# Replacements in an antibody Fv against a BACON domain-containing protein

Target, a BACON domain-containing protein from Bacteroidota: MKTIDYKLKINPKLKLLLYVLIIGLASSCKKEVGSPKPLPTPFSAVVEGGGSSFPAAGGKLNIVISAGADGWWITSSQPDWLTITRMYGSGDFKLPVTIKANTTGQARVLTINVNPTFNLPPVTFNINQD

Starting Fv, with VH and VL each numbered sequentially: VH: QVQLQESGPGLVKPSETLSLTCTVSGFSISDSAVHWVRQAPGKGLEWLGVINGEDFKHYNTPFTSRLTISVDTSKNQFSLKLSSVTAADTAVYYCARTYKLALDHWGQGTLVTVSS VL: EIVLTQSPDFQSVTPKEKVTITCRASQSVSNNLHWYQQKPDQSPKLLIKHATTLESGIPSRFSGSGSGTDFTLTINSLEAEDAATYYCQQSQNLPNTFGQGTKLEIK

Folding the sequences together gives this model.
Amino acid sequence: MKTIDYKLKINPKLKLLLYVLIIGLASSCKKEVGSPKPLPTPFSAVVEGGGSSFPAAGGKLNIVISAGADGWWITSSQPDWLTITRMYGSGDFKLPVTIKANTTGQARVLTINVNPTFNLPPVTFNINQD
Amino acid sequence: QVQLQESGPGLVKPSETLSLTCTVSGFSISDSAVHWVRQAPGKGLEWLGVINGEDFKHYNTPFTSRLTISVDTSKNQFSLKLSSVTAADTAVYYCARTYKLALDHWGQGTLVTVSS
Amino acid sequence: EIVLTQSPDFQSVTPKEKVTITCRASQSVSNNLHWYQQKPDQSPKLLIKHATTLESGIPSRFSGSGSGTDFTLTINSLEAEDAATYYCQQSQNLPNTFGQGTKLEIK
């Protein structure tokens, strides 16, 4: 039976260690070791400075991602209103985001999600723009 | 101008490794994600995986044990290797660039036939 | 994984008619649903991104609508050159997925 490979963030030394433990020790670690999935690392994201409202002219924000060894990707309810130059990444990262000007004359809302590669919940930021 | 072009051998023997290169221009490959997609003759599109920079990769579930995608930024090239191929891996293989998660530019595709 | 189911699989249509193609997602993809056109022996071409946004250079007879799980591609006043296979694709989740395709033929 093939084990699903940990394509993201797999340390070769860790993979070798897992093989040595299986073959060399014959030890019955009482853990349910055999899960092909890597263990999730802590994952969080925050807007630097905490802002969630922007003027019609737009503005800039940074999302500070704390992902440890995990990968992440960005989704939004309104990607055309944003400039984000990196949509996929890994580890800790300060992600610059530009909110484009709102020329509609009506207040508008959007979301930005930071999605971890493990089956952890995304972190969602709700942004209001005049 | 954004361009992508796939290349590699058109014929691969069963059980061997299929190796393809995607040569790109007109965008920064350290900042932009590239996807690999294939299409068996007469069939639909099948997503294989994505790479962004040297550290982010994700493969479609059926391929996690056989597929490797990599990048060489000095050569403006992405690579795909698919091991242990069978006739079911016969397909046109595409690389495509993403812009805000949409695949806005595609290579012309390269046909790979798996046959004895 | 998110399954995308297109309808119909195949349609023979008369020029100048309005055509609709649907894509249903097995779970919400928000607006991260894109439409591609593929003519015989050609690479797919992006038509509509993020459910509703027409890609630059695509004729205005193409439009997209929907969000969440139910999406529609519309071709107003079909032209002969629109004979092709059409695919939806979601980018909300990894792995990304495509619908099975809808082939349009011009009568």

Every structure and binding change described here is a computational prediction, not an experimental observation.

## Round 1: VH F56V

VH F56V replaces a phenylalanine that rests against target Gly71, Tyr88 and Gly89. The predicted effect on binding is strongly unfavorable. The model finds no reliable placement for this variant, suggesting that a short, branched side chain cannot stand in for the flat ring. The starting design remains the incumbent.

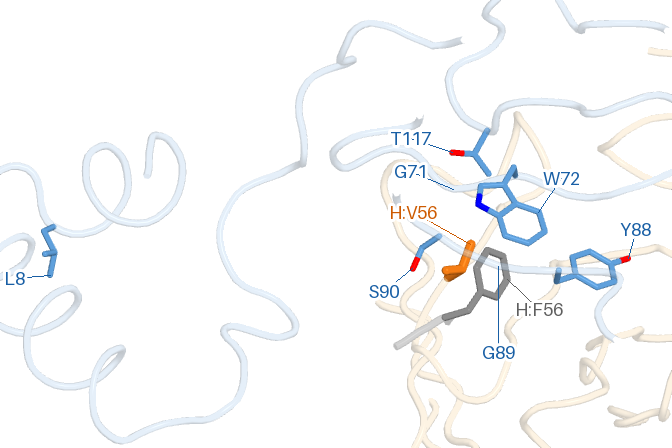
VH F56V near target Gly71, Tyr88 and Gly89, with the old side chain gray, the new one orange and target residues blue. In every panel, a dashed line is a polar contact in that particular model; the discussion ignores those that don't recur across predictions.

## Round 2: VH G53A

VH G53A adds a methyl group to a residue with no consistent target contact. Following this replacement, the binder is expected to bind about as tightly as the incumbent. Ala53 also makes no lasting contact. The pose moves: VH His35 hydrogen-bonds to target Tyr88 and VH Glu54 forms a salt bridge with target Arg86, while VH Asn52 loses its packing against that tyrosine. These changes may offset one another, and glycine stays.

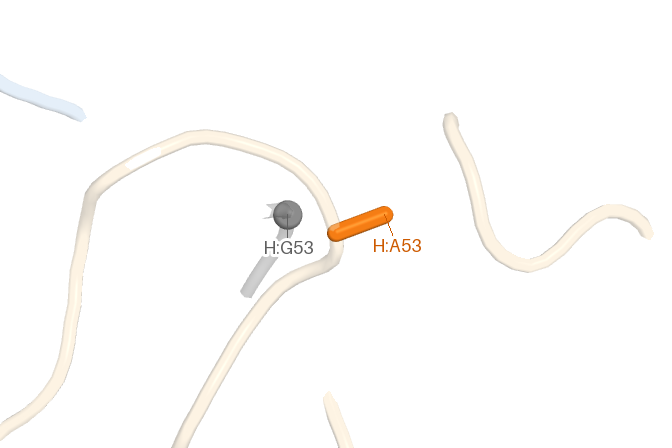
VH G53A, with the old binder overlaid on the new pose and no target residue near enough to draw.

## Round 3: VH K100M

VH K100M removes a CDR-H3 lysine that touches target Pro79 and hydrogen-bonds to the backbone of target Pro79 and Leu82, close to the target's own Lys100. Bearing this replacement, the binder is predicted to bind more strongly, and it becomes the incumbent.

In an altered pose, the methionine nestles against target Pro79, Leu82, Ile84 and Met87. VL His50 and Thr53 gain packing against target Asp80, with the histidine also hydrogen-bonding to it, while VL Asn31 loses its packing against target Ser77. Covering a hydrophobic patch and relieving repulsion between positive charges probably outweigh the lost hydrogen bonds.

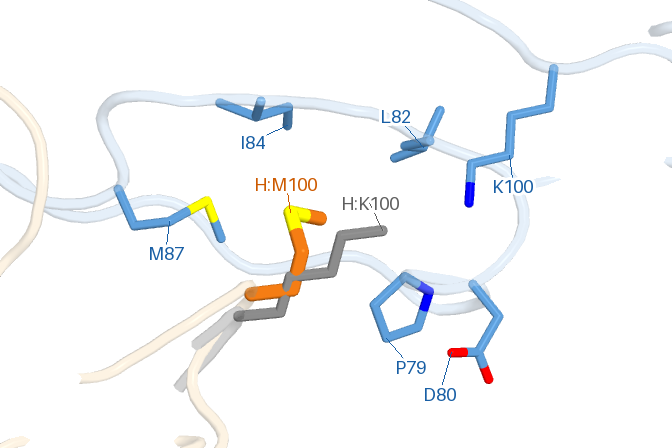
VH K100M beside target Pro79, Leu82, Ile84, Met87 and Lys100.

## Round 4: VH N52V

VH N52V changes a CDR-H2 asparagine that now lies against target Tyr88 and hydrogen-bonds to its backbone. Applied to the incumbent, it heavily disfavors modelled binding and is dropped. No dependable pose emerges. Valine has no polar side-chain group and branches close to the backbone, either of which may be a liability here.

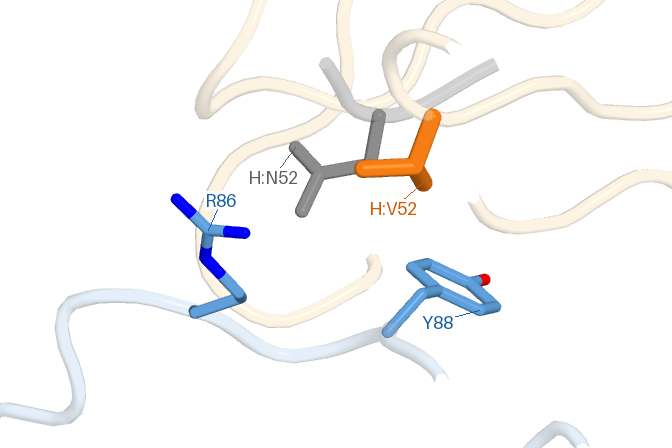
VH N52V near target Arg86 and Tyr88.

## Round 5: VH N52S

VH N52S puts serine in place of the same asparagine beside target Tyr88. The computed verdict is no appreciable effect. Serine preserves both the packing and the bond to the tyrosine's backbone, so a small polar residue appears sufficient. The incumbent keeps asparagine.

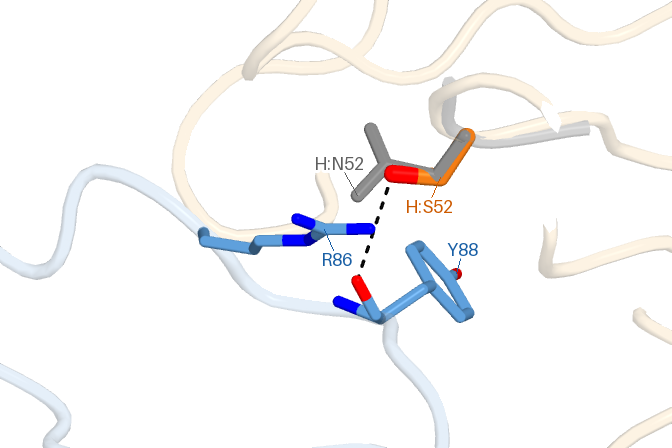
VH N52S near target Arg86 and Tyr88.

## Round 6: VL N31V

VL N31V replaces a CDR-L1 asparagine that hydrogen-bonds to the backbone of target Ser77. Following this change, the binder is expected to hold the target more tightly. Valine gives up that bond and leans on target Pro79, whose nonpolar ring likely suits a hydrophobic neighbor. Compare round 4: the value of an asparagine-to-valine exchange depends on its surroundings. The incumbent now carries VH K100M + VL N31V.

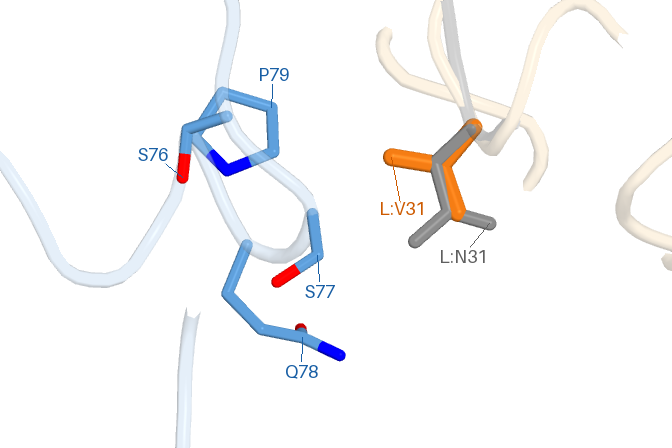
VL N31V alongside target Ser76, Ser77, Gln78 and Pro79.

## Round 7: VH N52L

VH N52L introduces leucine where the incumbent's asparagine sits against target Tyr88. With this replacement, the binder is predicted to bind less strongly, so it is set aside. Leucine touches both target Arg86 and Tyr88, but wider contact need not mean a better fit. Its bulk and lack of polarity probably count against it.

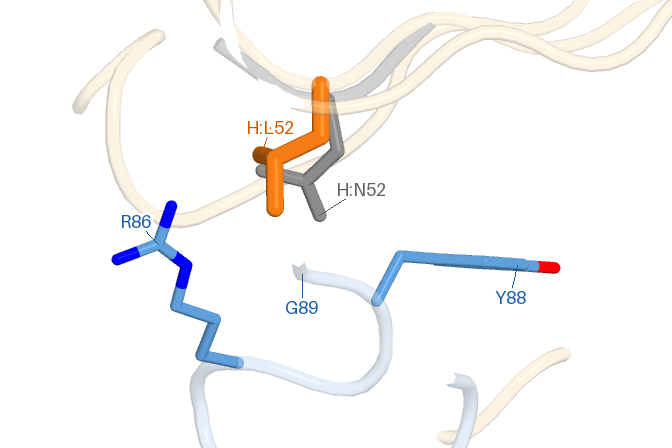
VH N52L near target Arg86, Tyr88 and Gly89, with the old binder overlaid on the new pose.

## Round 8: VL S30G

VL S30G removes a serine that only grazes target Ser76 and Ser77. Applied to the incumbent, it is binding-neutral in the model and is not kept. Glycine has no persistent target contact, which suggests that the serine's light touch contributes little.

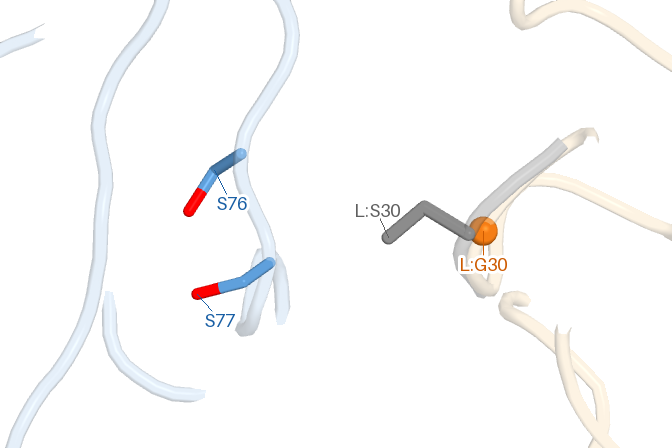
VL S30G near target Ser76 and Ser77.

## Round 9: VH E54D

VH E54D shortens an acidic CDR-H2 residue that has no stable contact with the target. The predicted effect on binding is negligible. Aspartate is equally unengaged, and VH Leu101 and VL Gln92 lose their packing against target Thr75 at no evident cost. Glutamate stays.

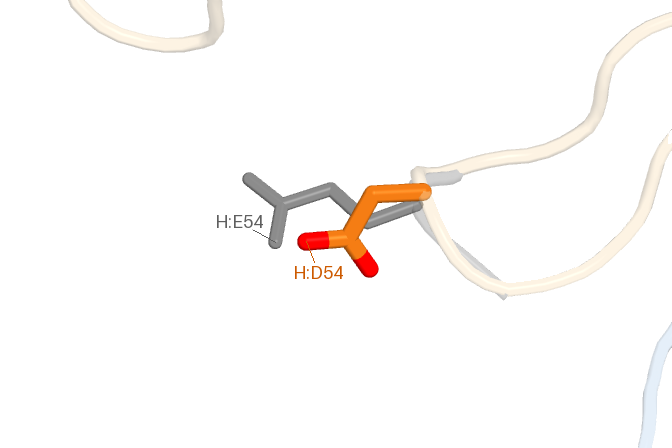
VH E54D, with the old binder overlaid on the new pose and no target residue within drawing range.

## Round 10: VH D31S

VH D31S removes a negative charge from a CDR-H1 residue that brushes target Thr85 and Arg86. After this replacement, the binder is expected to bind about as tightly as the incumbent, which stands. Serine skims the same residues, so the charge seems to earn little despite the nearby arginine.

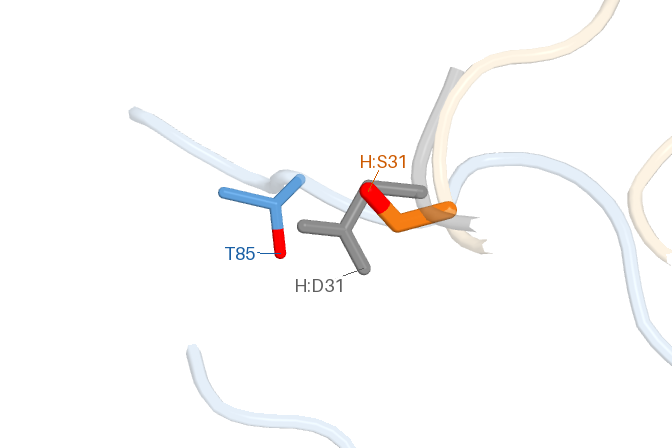
VH D31S near target Thr85, with the old binder overlaid on the new pose.

## Round 11: VH F56I

VH F56I exchanges the ring that now covers target Gly71, Tyr88, Gly89 and Thr117 for isoleucine. Bearing it, the binder is predicted to bind far less strongly, and the replacement is rejected.

Isoleucine meets target Ser90 instead. VH Asp55 loses its bonds to target Arg86 and Ser90, and VL Gln92 loses its backbone hydrogen bond to target Trp73. New links from VH Ser30, Asp31 and Glu54 to target Arg86 do not make up the difference. Hydrophobicity alone seems insufficient: glycines leave the target's backbone exposed, a surface that a flat ring likely covers better than a branched chain.

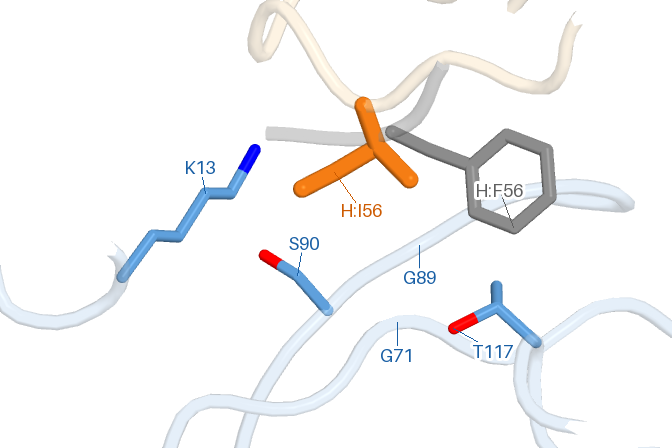
VH F56I near target Gly71, Gly89, Ser90 and Thr117, with the old binder overlaid on the new pose.

## Round 12: VH S32G

VH S32G strips the side chain from a CDR-H1 serine in marginal contact with target Thr85. Applied to the incumbent, it leaves computed binding essentially unchanged and is not adopted. Glycine makes no regular contact. Target Arg86 trades VH Asp55 for VH Ser30 and Asp31, target Tyr88 trades VH Asn52 for VH Thr98, and the bond from VH Asp55 to target Ser90 disappears. The two arrangements may be of similar worth.

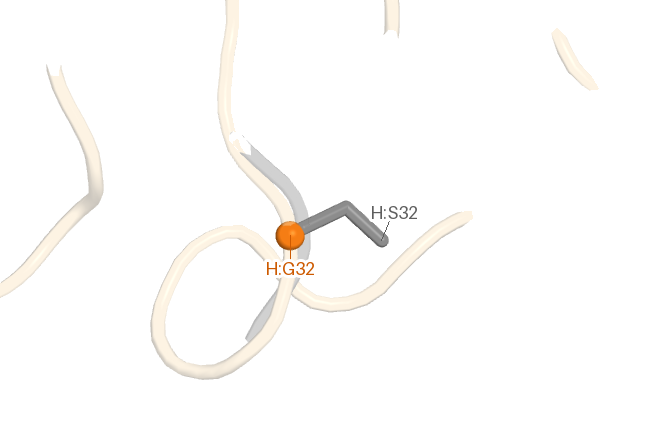
VH S32G, with no target residue close enough to show.

## Round 13: VH T98S

VH T98S trims a methyl group from a CDR-H3 threonine that just reaches target Tyr88. The predicted effect is favorable, and the replacement joins the incumbent. Serine's contact with the tyrosine is just as faint, and VH Leu101 loses its packing against target Thr75. The contacts do not explain this gain.

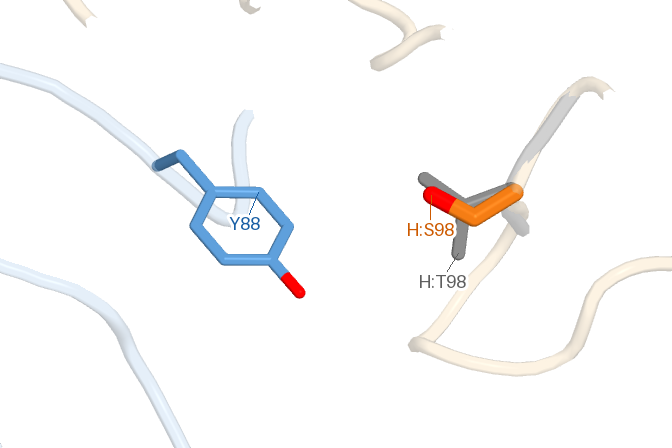
VH T98S near target Tyr88, with the old binder overlaid on the new pose.

## Round 14: VH F56S

VH F56S puts a small polar residue in place of the ring lying across target Gly71, Tyr88, Gly89 and Thr117. Following this replacement, the binder is expected to bind less tightly. Of those partners, serine retains only Gly89. VH His58 picks up target Gly71 and Tyr88, and VH Asn52 hydrogen-bonds to the backbone of target Met87, perhaps partly compensating for the missing ring. Phenylalanine stays.

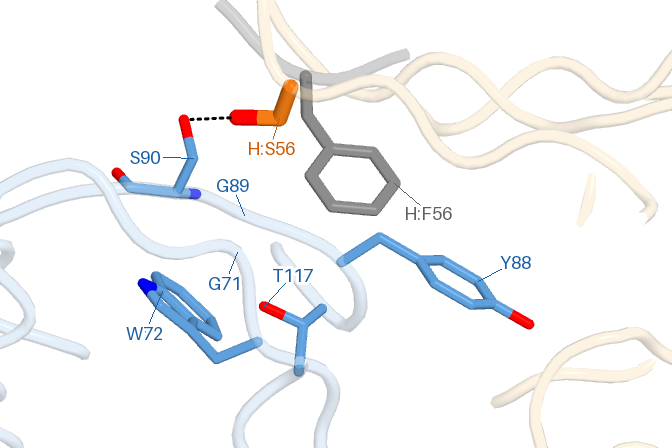
VH F56S near target Gly71, Tyr88, Gly89 and Thr117.

## Round 15: VH N52R

VH N52R replaces the asparagine that contacts target Tyr88 and, in this incumbent, hydrogen-bonds through its own backbone to target Arg86. Carrying arginine, the binder is predicted to bind much more weakly, and the incumbent stands. The Fv repositions, leaving the new residue in glancing contact with target Phe118. VL Gln92 loses target Trp73 and Thr75, and VL Leu94 loses target Tyr88. A long, positive side chain probably fits poorly in a confined spot near a target arginine.

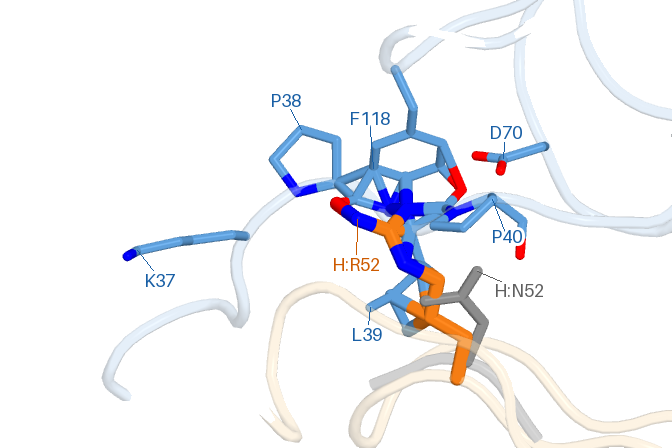
VH N52R near target Lys37, Pro38, Leu39, Pro40, Asp70 and Phe118, with the old binder overlaid on the new pose.

## Round 16: VL S30G

VL S30G returns, now alongside VH T98S, with the original VL serine still skirting target Ser76 and Ser77. Applied to this incumbent, it is again neutral for predicted binding. Glycine forms no lasting contact, consistent with a peripheral position, and serine is retained.

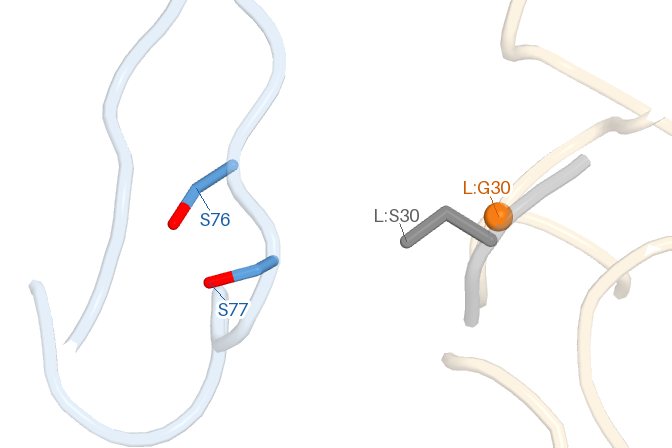
VL S30G beside target Ser76 and Ser77.

## Round 17: VL S30D

VL S30D brings a negative charge to the same position at the fringe of target Ser76 and Ser77. The modelled result is no real change in binding. Aspartate touches both serines only lightly, probably too little for its charge to matter, while VH Asp55 loses its backbone bond to target Ser90. The replacement is not carried forward.

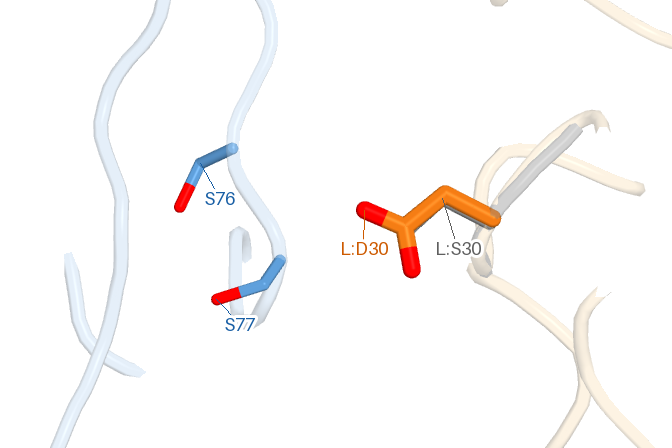
VL S30D beside target Ser76 and Ser77.

## VH T98S + VH K100M + VL N31V

The last incumbent is the best design of the series and is predicted to bind far better than the start, with a confidently modelled interface.

Its sequence: VH: QVQLQESGPGLVKPSETLSLTCTVSGFSISDSAVHWVRQAPGKGLEWLGVINGEDFKHYNTPFTSRLTISVDTSKNQFSLKLSSVTAADTAVYYCARSYMLALDHWGQGTLVTVSS VL: EIVLTQSPDFQSVTPKEKVTITCRASQSVSVNLHWYQQKPDQSPKLLIKHATTLESGIPSRFSGSGSGTDFTLTINSLEAEDAATYYCQQSQNLPNTFGQGTKLEIK

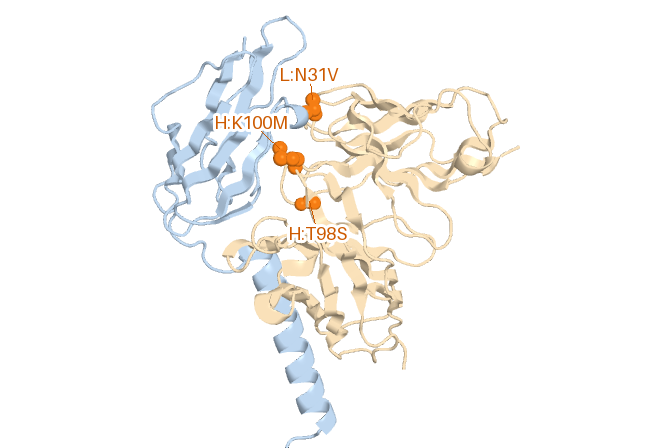
The final complex, with the target pale blue, the binder pale orange and the side chains of VH T98S + VH K100M + VL N31V as orange spheres.

## What this target wants from a binder

The predictions favor surrounding target Tyr88 with VH Ala33, His35, Val50, Asn52, Phe56 and Leu101, together with VL Leu94. VH position 56 does best with its aromatic ring, which also covers target Gly71 and Gly89. VH position 52 prefers a small polar residue, asparagine or serine. Nearby, serine is favored over threonine at VH position 98, for reasons that remain unclear.

Around target Pro79, the predictions favor nonpolar side chains: VL Val31 against the proline, and VH Met100 extending across target Leu82, Ile84 and Met87 as well. Polar contacts complete the modelled interface, although no round replaces them directly: VL His50 and Thr53 with target Asp80, VH Asp55 with target Arg86 and Ser90, and the VL Gln92 backbone with target Trp73.

The replacements tried at VH positions 31, 32, 53 and 54 and at VL position 30 make little predicted difference. The choices the predictions argue against are valine, isoleucine or serine in place of VH Phe56, hydrophobic or bulky residues at VH position 52, and a lysine at VH position 100 near the target's own Lys100.